# Side-chain substitutions in a minibinder against a Bacteroidota helicase

A tryptophan on a β-strand offered its broad aromatic ring to the binder studied here. It belonged to the target, a helicase from Bacteroidota, whose sequence as shown may represent a single domain. The binder had 68 residues, forming two helices joined by a loop.

Target sequence: MQIRVFSVPATGNEEWNEELNRFLRAKRILQVEQQLVQLNGQAFWSFCVHYLETGSSSAGSIRRKKVDYREVLDEAAFRRFSKMREIRKRLAKEEGVPAYAIFTDEQMAALARMPELSKAAMLQVQGIGEKTVEKYGDHFINMKADEKAE

Starting binder: NRRRRRMLRSFFELNELIAARLKYRIAALEADDGAGDDEVREAEAALREFRRQSRRSLRELLRFMASQ

This is the structural model for those sequences.
């Protein structure tokens, strides 16, 4: 992760706007901090941009711990988990919500370990409530039914 | 007041340009099957923080303009 600072006059500057825009499009932007800086009756925007180089993998950072579900789930459970992630992604897009708002990865891993999936079983998972099960649960239960139909 | 209008225009243009790139990252992570929940949350938090800073920054700009 790298940092670059841009200073832009508060009245604007076409060349700096173009350079900032070019930089923002060329890099993978993680975070931007801004501050108004006053000096000698003049004002400047300071933008501190946190970024990764294009082509840099966030998985290449060993400082960032992520659960690898291929390693913590058996083969059958991981296949179910992967299908659940596809279903979650579709529902999230349809609903206009982040995918984890439906079920988190941790919750789906718990569901994937279950040999049978039902609304009652879903409610046993920490953090899964009745509203979520009623709204989304059938999509995941039907996935299991389709799996058995071969 | 031409100078004040220019400062406000520049502020909103720069902030919307940056917000658009932060939104783009959220959308890219949501489309990425390999992205973890924490990555999406962090990207969403970055946009929220930037927008909060934008509101504070606007107040600071208005105060600066009033002092001129």

All structures and outcomes below were predicted by a structural model, and none was verified by experiment. Each trial made substitutions in the binder and compared the result with the baseline, the best design up to that point.

## Trial 1: L17M/E30D

L17M/E30D was predicted to strengthen binding. In the binder's first helix, L17 had rested against target N21 and L24. The longer, more flexible methionine also reached target L20, and binder L14 gained contact with target V8. Position 30, later in that helix, only grazed the target with either acid. Fuller hydrophobic contact was a plausible explanation, although neither substitution was tested alone. Both entered the baseline.

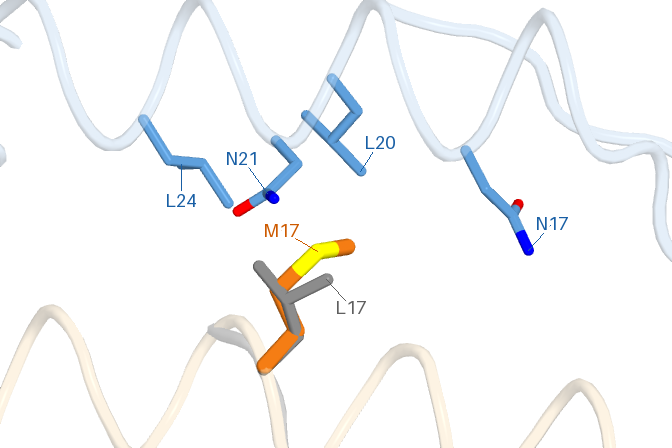
L17M is shown with the old side chain in gray, the new one in orange, and target N17, L20, N21 and L24 in blue. Each close-up shows one of several predicted models, with close polar atoms joined by dashes; some don't hold up in repeat predictions, and the text doesn't count them.

## Trial 2: G36W/D37S

With G36W/D37S in place, modelled binding stayed about the same. In the second helix, binder D37 had formed a salt bridge with target R88 and touched Y100, T104 and D105. Serine held none of these contacts, while the new loop tryptophan lay against target R64 and K66. The gain may have offset the loss, or neither may have mattered much. The baseline was retained.

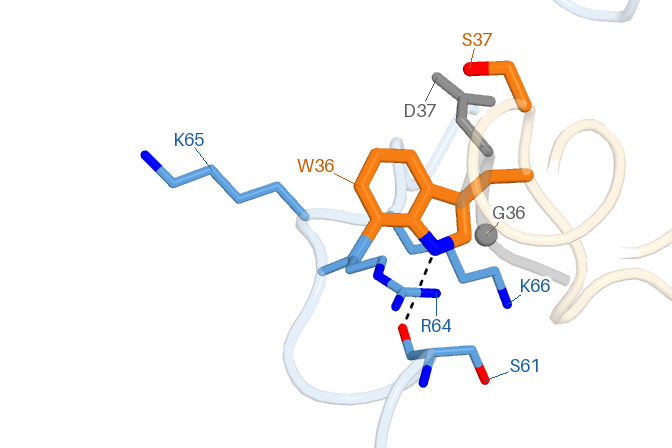
G36W/D37S is shown near target S61, R64, K65 and K66, with the old binder laid onto the new pose.

## Trial 3: R21K/E42D

The pair R21K/E42D left predicted binding essentially unchanged. Lysine at position 21, in the first helix, preserved the positive charge and the hydrogen bond to the backbone of target L24, while trading contact with target R25 for I29. In the second helix, the shorter D42 paired with target R63 instead of R64. Each substitution conserved its chemistry, and neither was adopted.

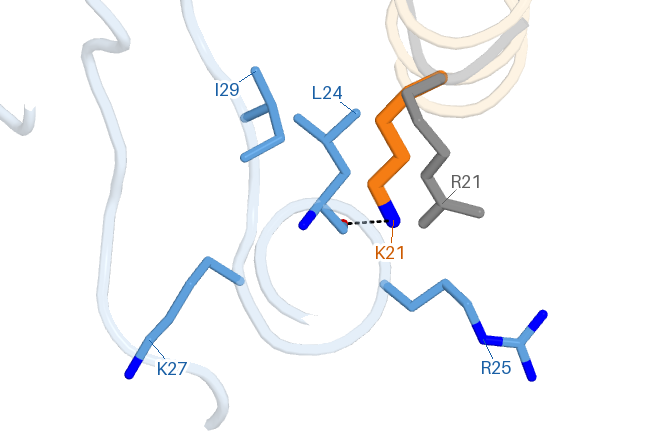
R21K is shown beside target L24, R25, K27 and I29.

## Trial 4: D33E/E44V

Next to the baseline, D33E/E44V was predicted to bind worse. In the binder's loop, glutamate lost the salt bridge that D33 had made with target K89 and its backbone hydrogen bond to target R85. In the second helix, V44 still touched target P98 but could not replace the hydrogen bond from E44 to target Y100. Either loss could have contributed, and the pair was discarded.

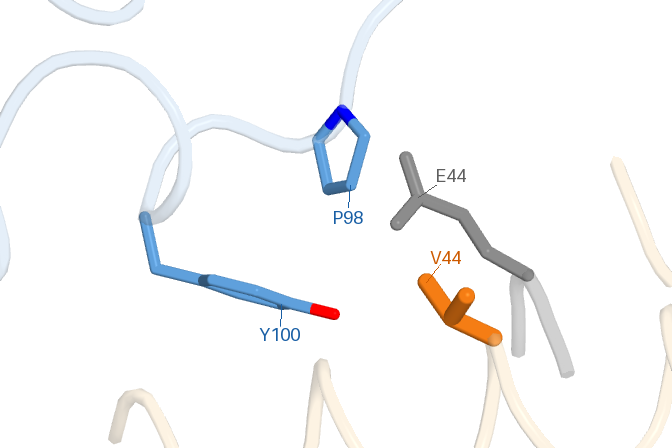
E44V is shown with target P98 and Y100.

## Trial 5: I18L/R21W

The computed effect of I18L/R21W on binding was negative. Leucine at position 18, in the first helix, kept contact with target V32 and F47 and added L20 and L24. Tryptophan hydrogen-bonded to target N21 instead of the L24 backbone, and binder L14 lost target V8. A rigid, uncharged ring may have been a poor replacement for arginine, though the leucine could not be cleared of blame. The baseline stood.

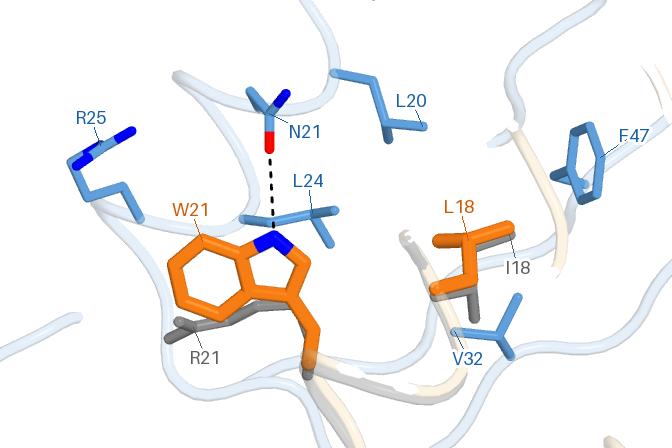
I18L/R21W is shown among target L20, N21, L24, R25, V32 and F47.

## Trial 6: A31Y/A46D

A31Y/A46D weakened predicted binding. At the end of the first helix, alanine had brushed target K89, whereas tyrosine found no lasting partner. In the second helix, D46 made firmer contact with target Q31, but binder S54 lost its hydrogen bond to target Q34 and binder E44 left target P98. The larger side chains may have disturbed the seating of that helix. Both alanines were kept.

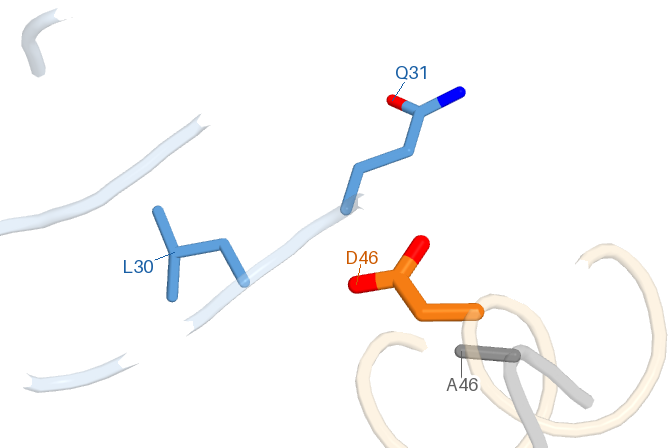
A46D is shown next to target L30 and Q31.

## Trial 7: R25K/E42W

Carrying R25K/E42W, the binder was expected to bind less well. Binder R25, in the first helix, had lain against target L30 despite the like charge of nearby target R28; lysine merely skimmed target I29. Tryptophan at 42 exchanged the salt bridge with target R64 for contact with I62. Binder N15 and S54 also lost their hydrogen bonds to target Q34, suggesting a wider shift. The variant was set aside.

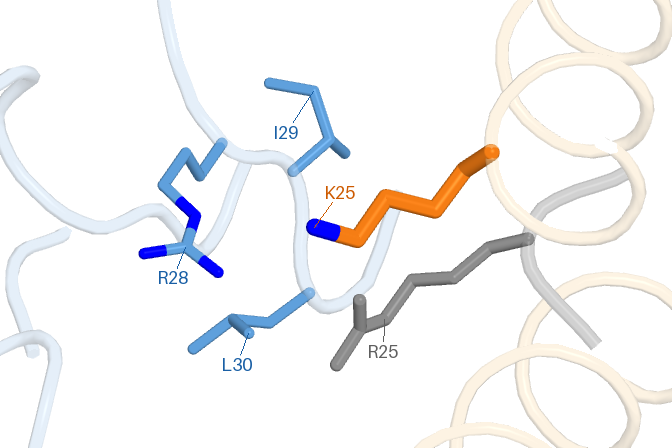
R25K is shown with target R28, I29 and L30.

## Trial 8: M17N/G34D

The combination M17N/G34D made little difference to modelled binding. Asparagine gave up methionine's contacts with target L20 and L24 but hydrogen-bonded to target N21, while binder S10 gained a hydrogen bond to target N17. In the loop, D34 lost glycine's backbone hydrogen bond to target K66. New polar contacts may have compensated for the lost hydrophobic ones. The baseline did not change.

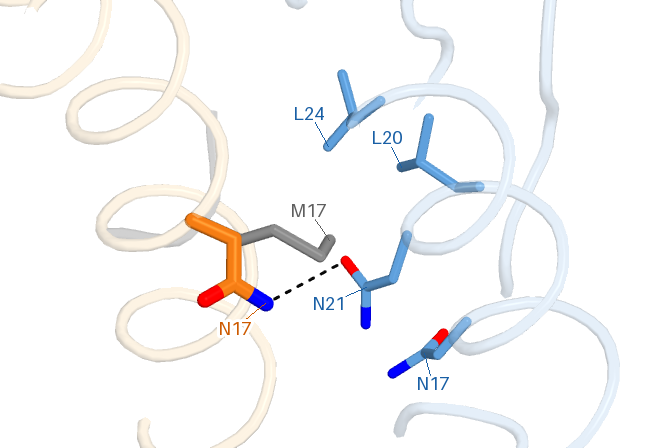
M17N is shown facing target N17, L20, N21 and L24.

## Trial 9: F11A/E44F

Compared with the baseline, F11A/E44F bound worse in the model. Alanine at 11, in the first helix, still touched target W45 but offered far less surface than an aromatic ring. Phenylalanine at 44 stayed against target P98 and, like valine earlier, could not hydrogen-bond to Y100. Binder S57 also lost its hydrogen bond to target Q34. The cost could not be divided between the substitutions, and neither was kept.

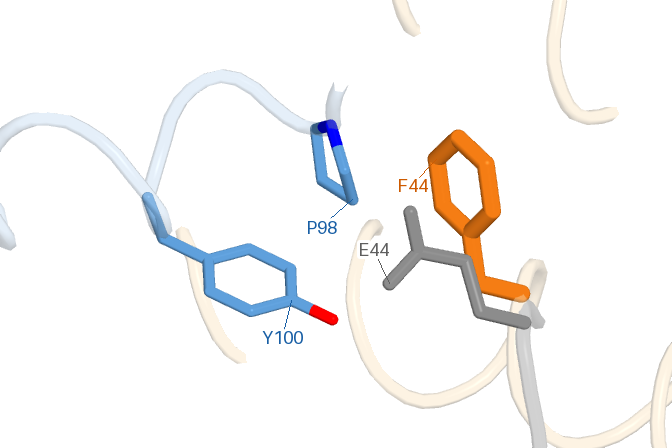
E44F is shown beside target P98 and Y100.

## Trial 10: R21K/D33V

The predicted effect of R21K/D33V was roughly neutral. Lysine again maintained the hydrogen bond to the backbone of target L24. Valine lost the salt bridge to target K89 but kept the backbone hydrogen bond to R85, which glutamate had lost in trial 4. The loop's shape therefore seemed more important than its charge at this position. The baseline was retained.

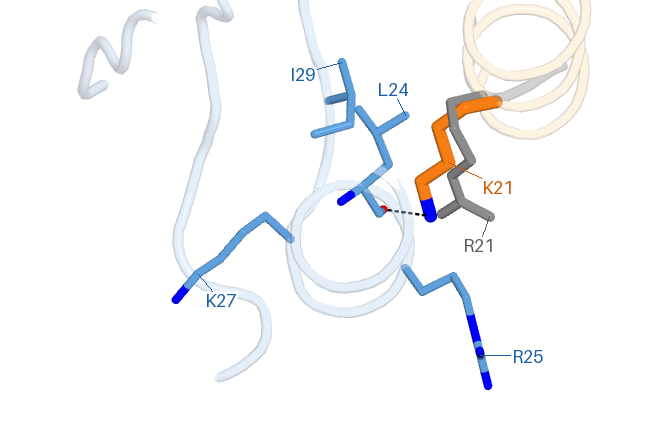
R21K is shown with target L24, R25, K27 and I29.

## Trial 11: S10W/F11L

S10W/F11L was predicted to weaken binding. Serine, early in the first helix, had only skirted the target. Tryptophan spread across target V8, A10, T11, G12 and N17 and hydrogen-bonded to the P9 backbone. Leucine at 11 still met target W45, but binder L14 lost target V8. The added contacts thus brought no net gain, perhaps because the tryptophan crowded its neighbors or the phenylalanine ring was missed. The pair was dropped.

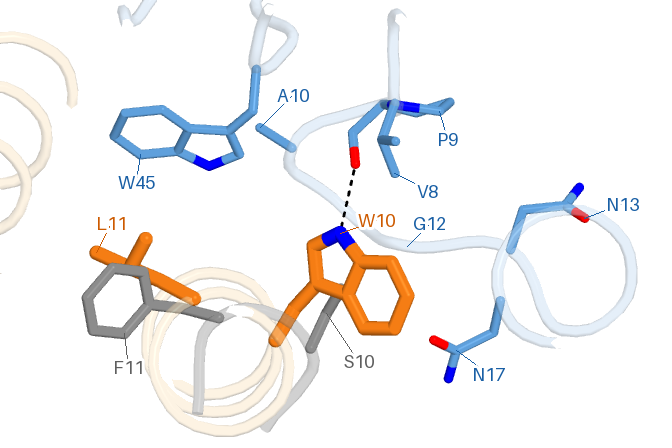
S10W/F11L is shown near target V8, P9, A10, G12, N13, N17 and W45.

## Trial 12: R6A/I18V

With R6A/I18V, expected binding was much as before. Position 6, near the binder's N-terminus, had little contact to lose. Valine at 18 preserved isoleucine's β-branched shape and its contacts with target V32 and F47. Binder N15 and S54 lost their hydrogen bonds to target Q34, so these bonds appeared dispensable here and were unlikely to explain the earlier setbacks alone. Neither substitution was carried forward.

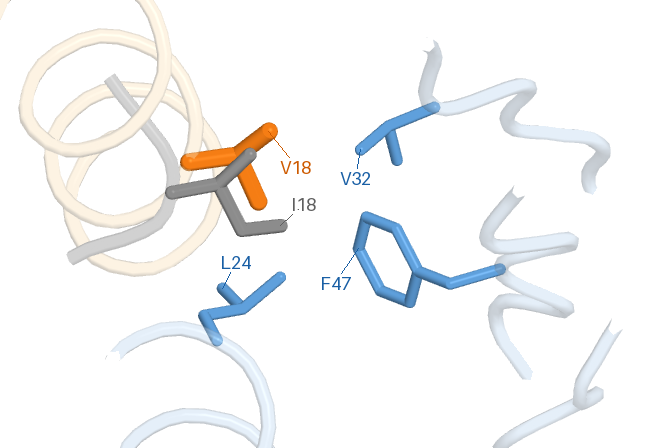
I18V is shown with target L24, V32 and F47.

## Trial 13: D37H/V40K

The pair D37H/V40K left computed binding about level. Neither new side chain in the second helix held onto the target. The salt bridge to target R88 disappeared, as did the contacts of binder positions 37, 40 and 41 with target Y100 and the loop's backbone hydrogen bonds to target R85. The contacts did not explain why so much loss was tolerated. The baseline stood.

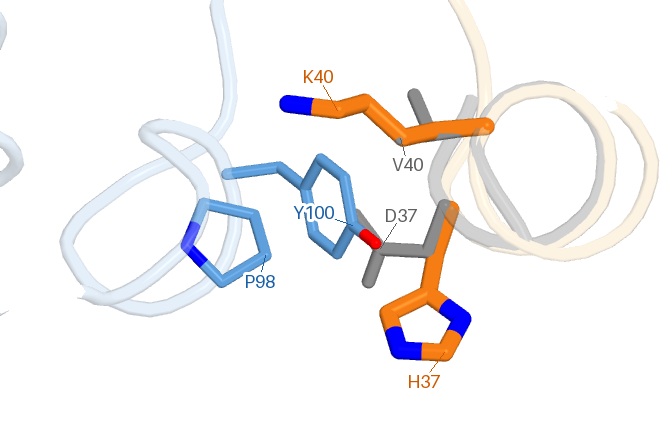
D37H/V40K is shown near target P98 and Y100, with the old binder laid onto the new pose.

## Trial 14: N15L/V40T

Next to the baseline, N15L/V40T was predicted to bind better. Leucine in the first helix gave up asparagine's hydrogen bond to target Q34. Threonine, similar in shape to valine but more polar, stayed against target Y100. Elsewhere, binder R6, M17 and I18 gained contact with target T11, N17 and L20, respectively. Leucine favors helices more than asparagine does and may have helped the first helix settle, though its contribution was not isolated. Both substitutions joined the baseline.

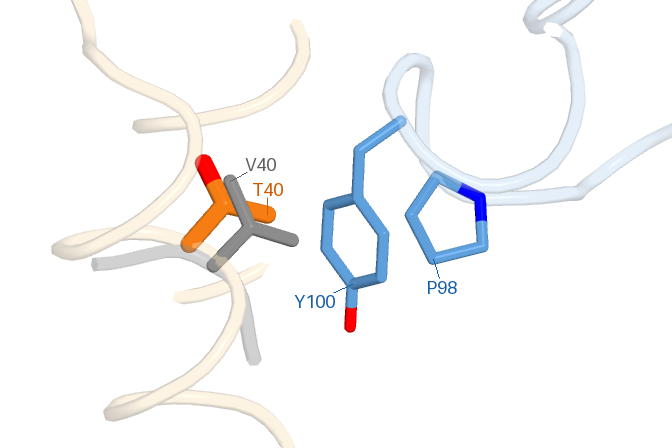
V40T is shown beside target P98 and Y100.

## Trial 15: L22Q/S57P

The modelled effect of L22Q/S57P was strongly negative. In the first helix, glutamine lost leucine's faint contact with target I29 and L30. In the second, proline touched target Q34 and W45 but lacked serine's hydrogen bond to Q34. Proline also breaks a helix's backbone hydrogen bonding, making distortion a likely cause, although removing leucine may have loosened the binder's own fold. The variant was discarded.

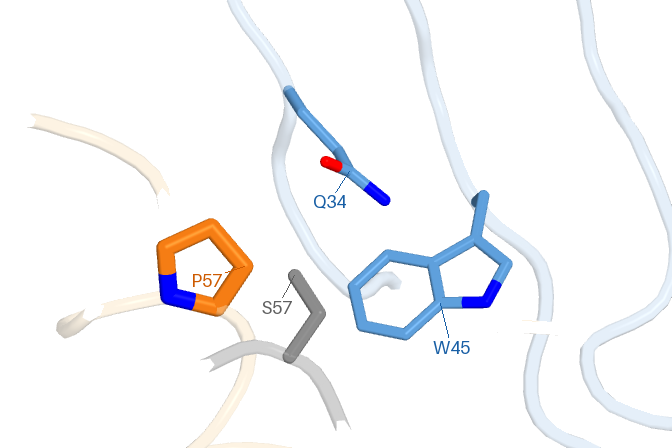
S57P is shown with target Q34 and W45.

## Trial 16: E44W/S54A

E44W/S54A greatly weakened predicted binding. Binder E44 had lain against both target P98 and Y100, whereas tryptophan met only P98. Alanine, farther along the second helix, removed the hydroxyl that had hydrogen-bonded to target Q34. Since trial 12 had tolerated losing that bond, suspicion fell on position 44, where every hydrophobic replacement lost Y100, though always alongside another substitution. The baseline was kept.

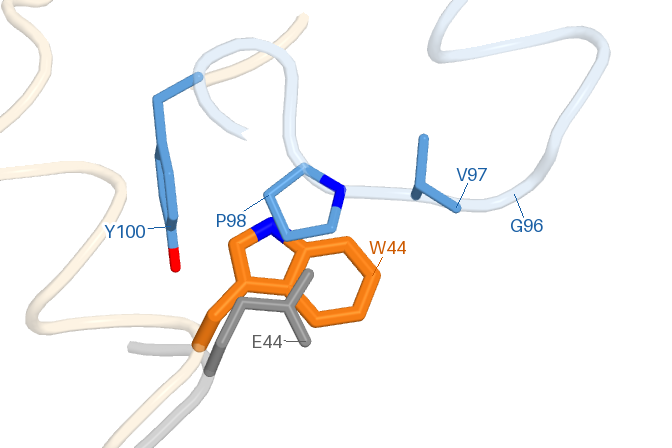
E44W is shown near target G96, V97, P98 and Y100.

## Trial 17: L14I/M17E

With L14I/M17E in place, the binder was expected to bind worse. Isoleucine in the first helix kept target F47 but traded V8 for N17. Glutamate formed a salt bridge with target R25 while losing target N17 and L20. Neutral asparagine had been tolerated at 17, so a charge beside target L24 may have been the difficulty, or else the altered branching at 14. Neither substitution was adopted.

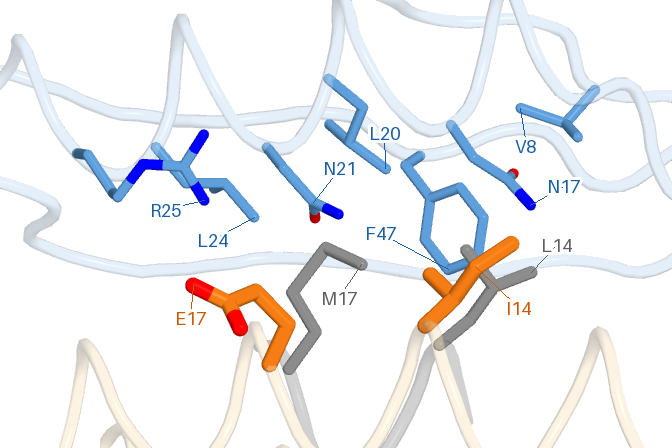
L14I/M17E is shown among target V8, N17, L20, N21, L24, R25 and F47.

## Trial 18: R21M/F50W

The pair R21M/F50W made predicted binding far worse. Methionine touched target L24 and I29 but lacked the hydrogen bond to the L24 backbone that both arginine and lysine had supplied. In the second helix, W50 contacted target V32, Q34 and F47 but lost the backbone hydrogen bond to Q34. Binder M17, I18 and A46 also lost contacts, suggesting that the larger ring may have wedged the interface apart. The baseline was retained.

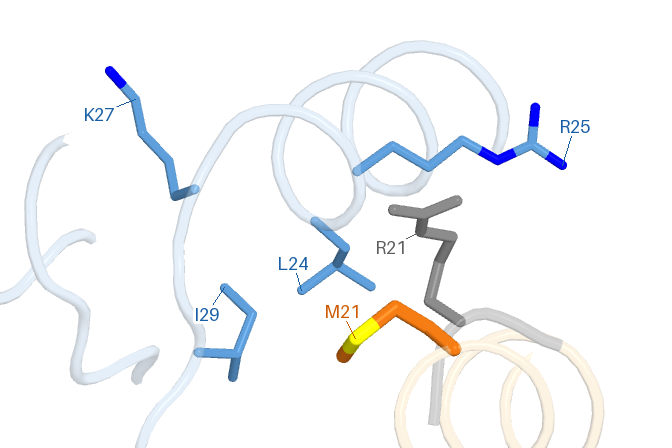
R21M is shown with target L24, R25, K27 and I29.

## The final design and what the target favored

The best design came from trial 14 and carried N15L/L17M/E30D/V40T. It was predicted to bind far better than the starting binder, and its interface was modelled with confidence.

Final binder: NRRRRRMLRSFFELLEMIAARLKYRIAALDADDGAGDDETREAEAALREFRRQSRRSLRELLRFMASQ

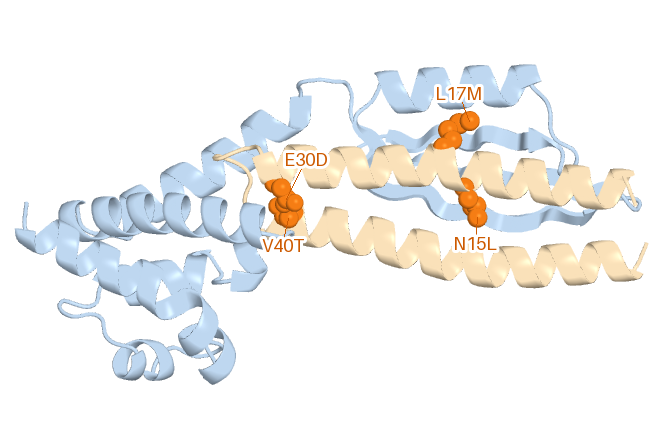
The final complex is shown with the target in pale blue, the binder in pale orange, and side chains that differ from the start as orange spheres.

The predictions favored a closely fitted hydrophobic center. Binder F11 and L61 covered target W45, L14 met target V8 and F47, and I18 and F50 shared target V32. Phenylalanine was preferred at 11 and 50, leucine at 14, and isoleucine or valine at 18. Position 17 suited an uncharged side chain, with methionine reaching target L20 and L24. The best design also had leucine at 15 and threonine at 40.

Around that center, the predictions favored arginine or lysine at binder position 21 to bond with the target L24 backbone, arginine at 25 against target L30, and glutamate at 44 beside target P98 and Y100. Small serines at 54 and 57 suited target Q34. The salt bridges from binder D33 and D37 appeared optional.

Because substitutions came in pairs, these preferences remained inferences. The predictions argued against proline within the second helix, hydrophobic replacements at 21 or 44, a smaller side chain at 11, and extra bulk at 10 or 50, even where it added contacts.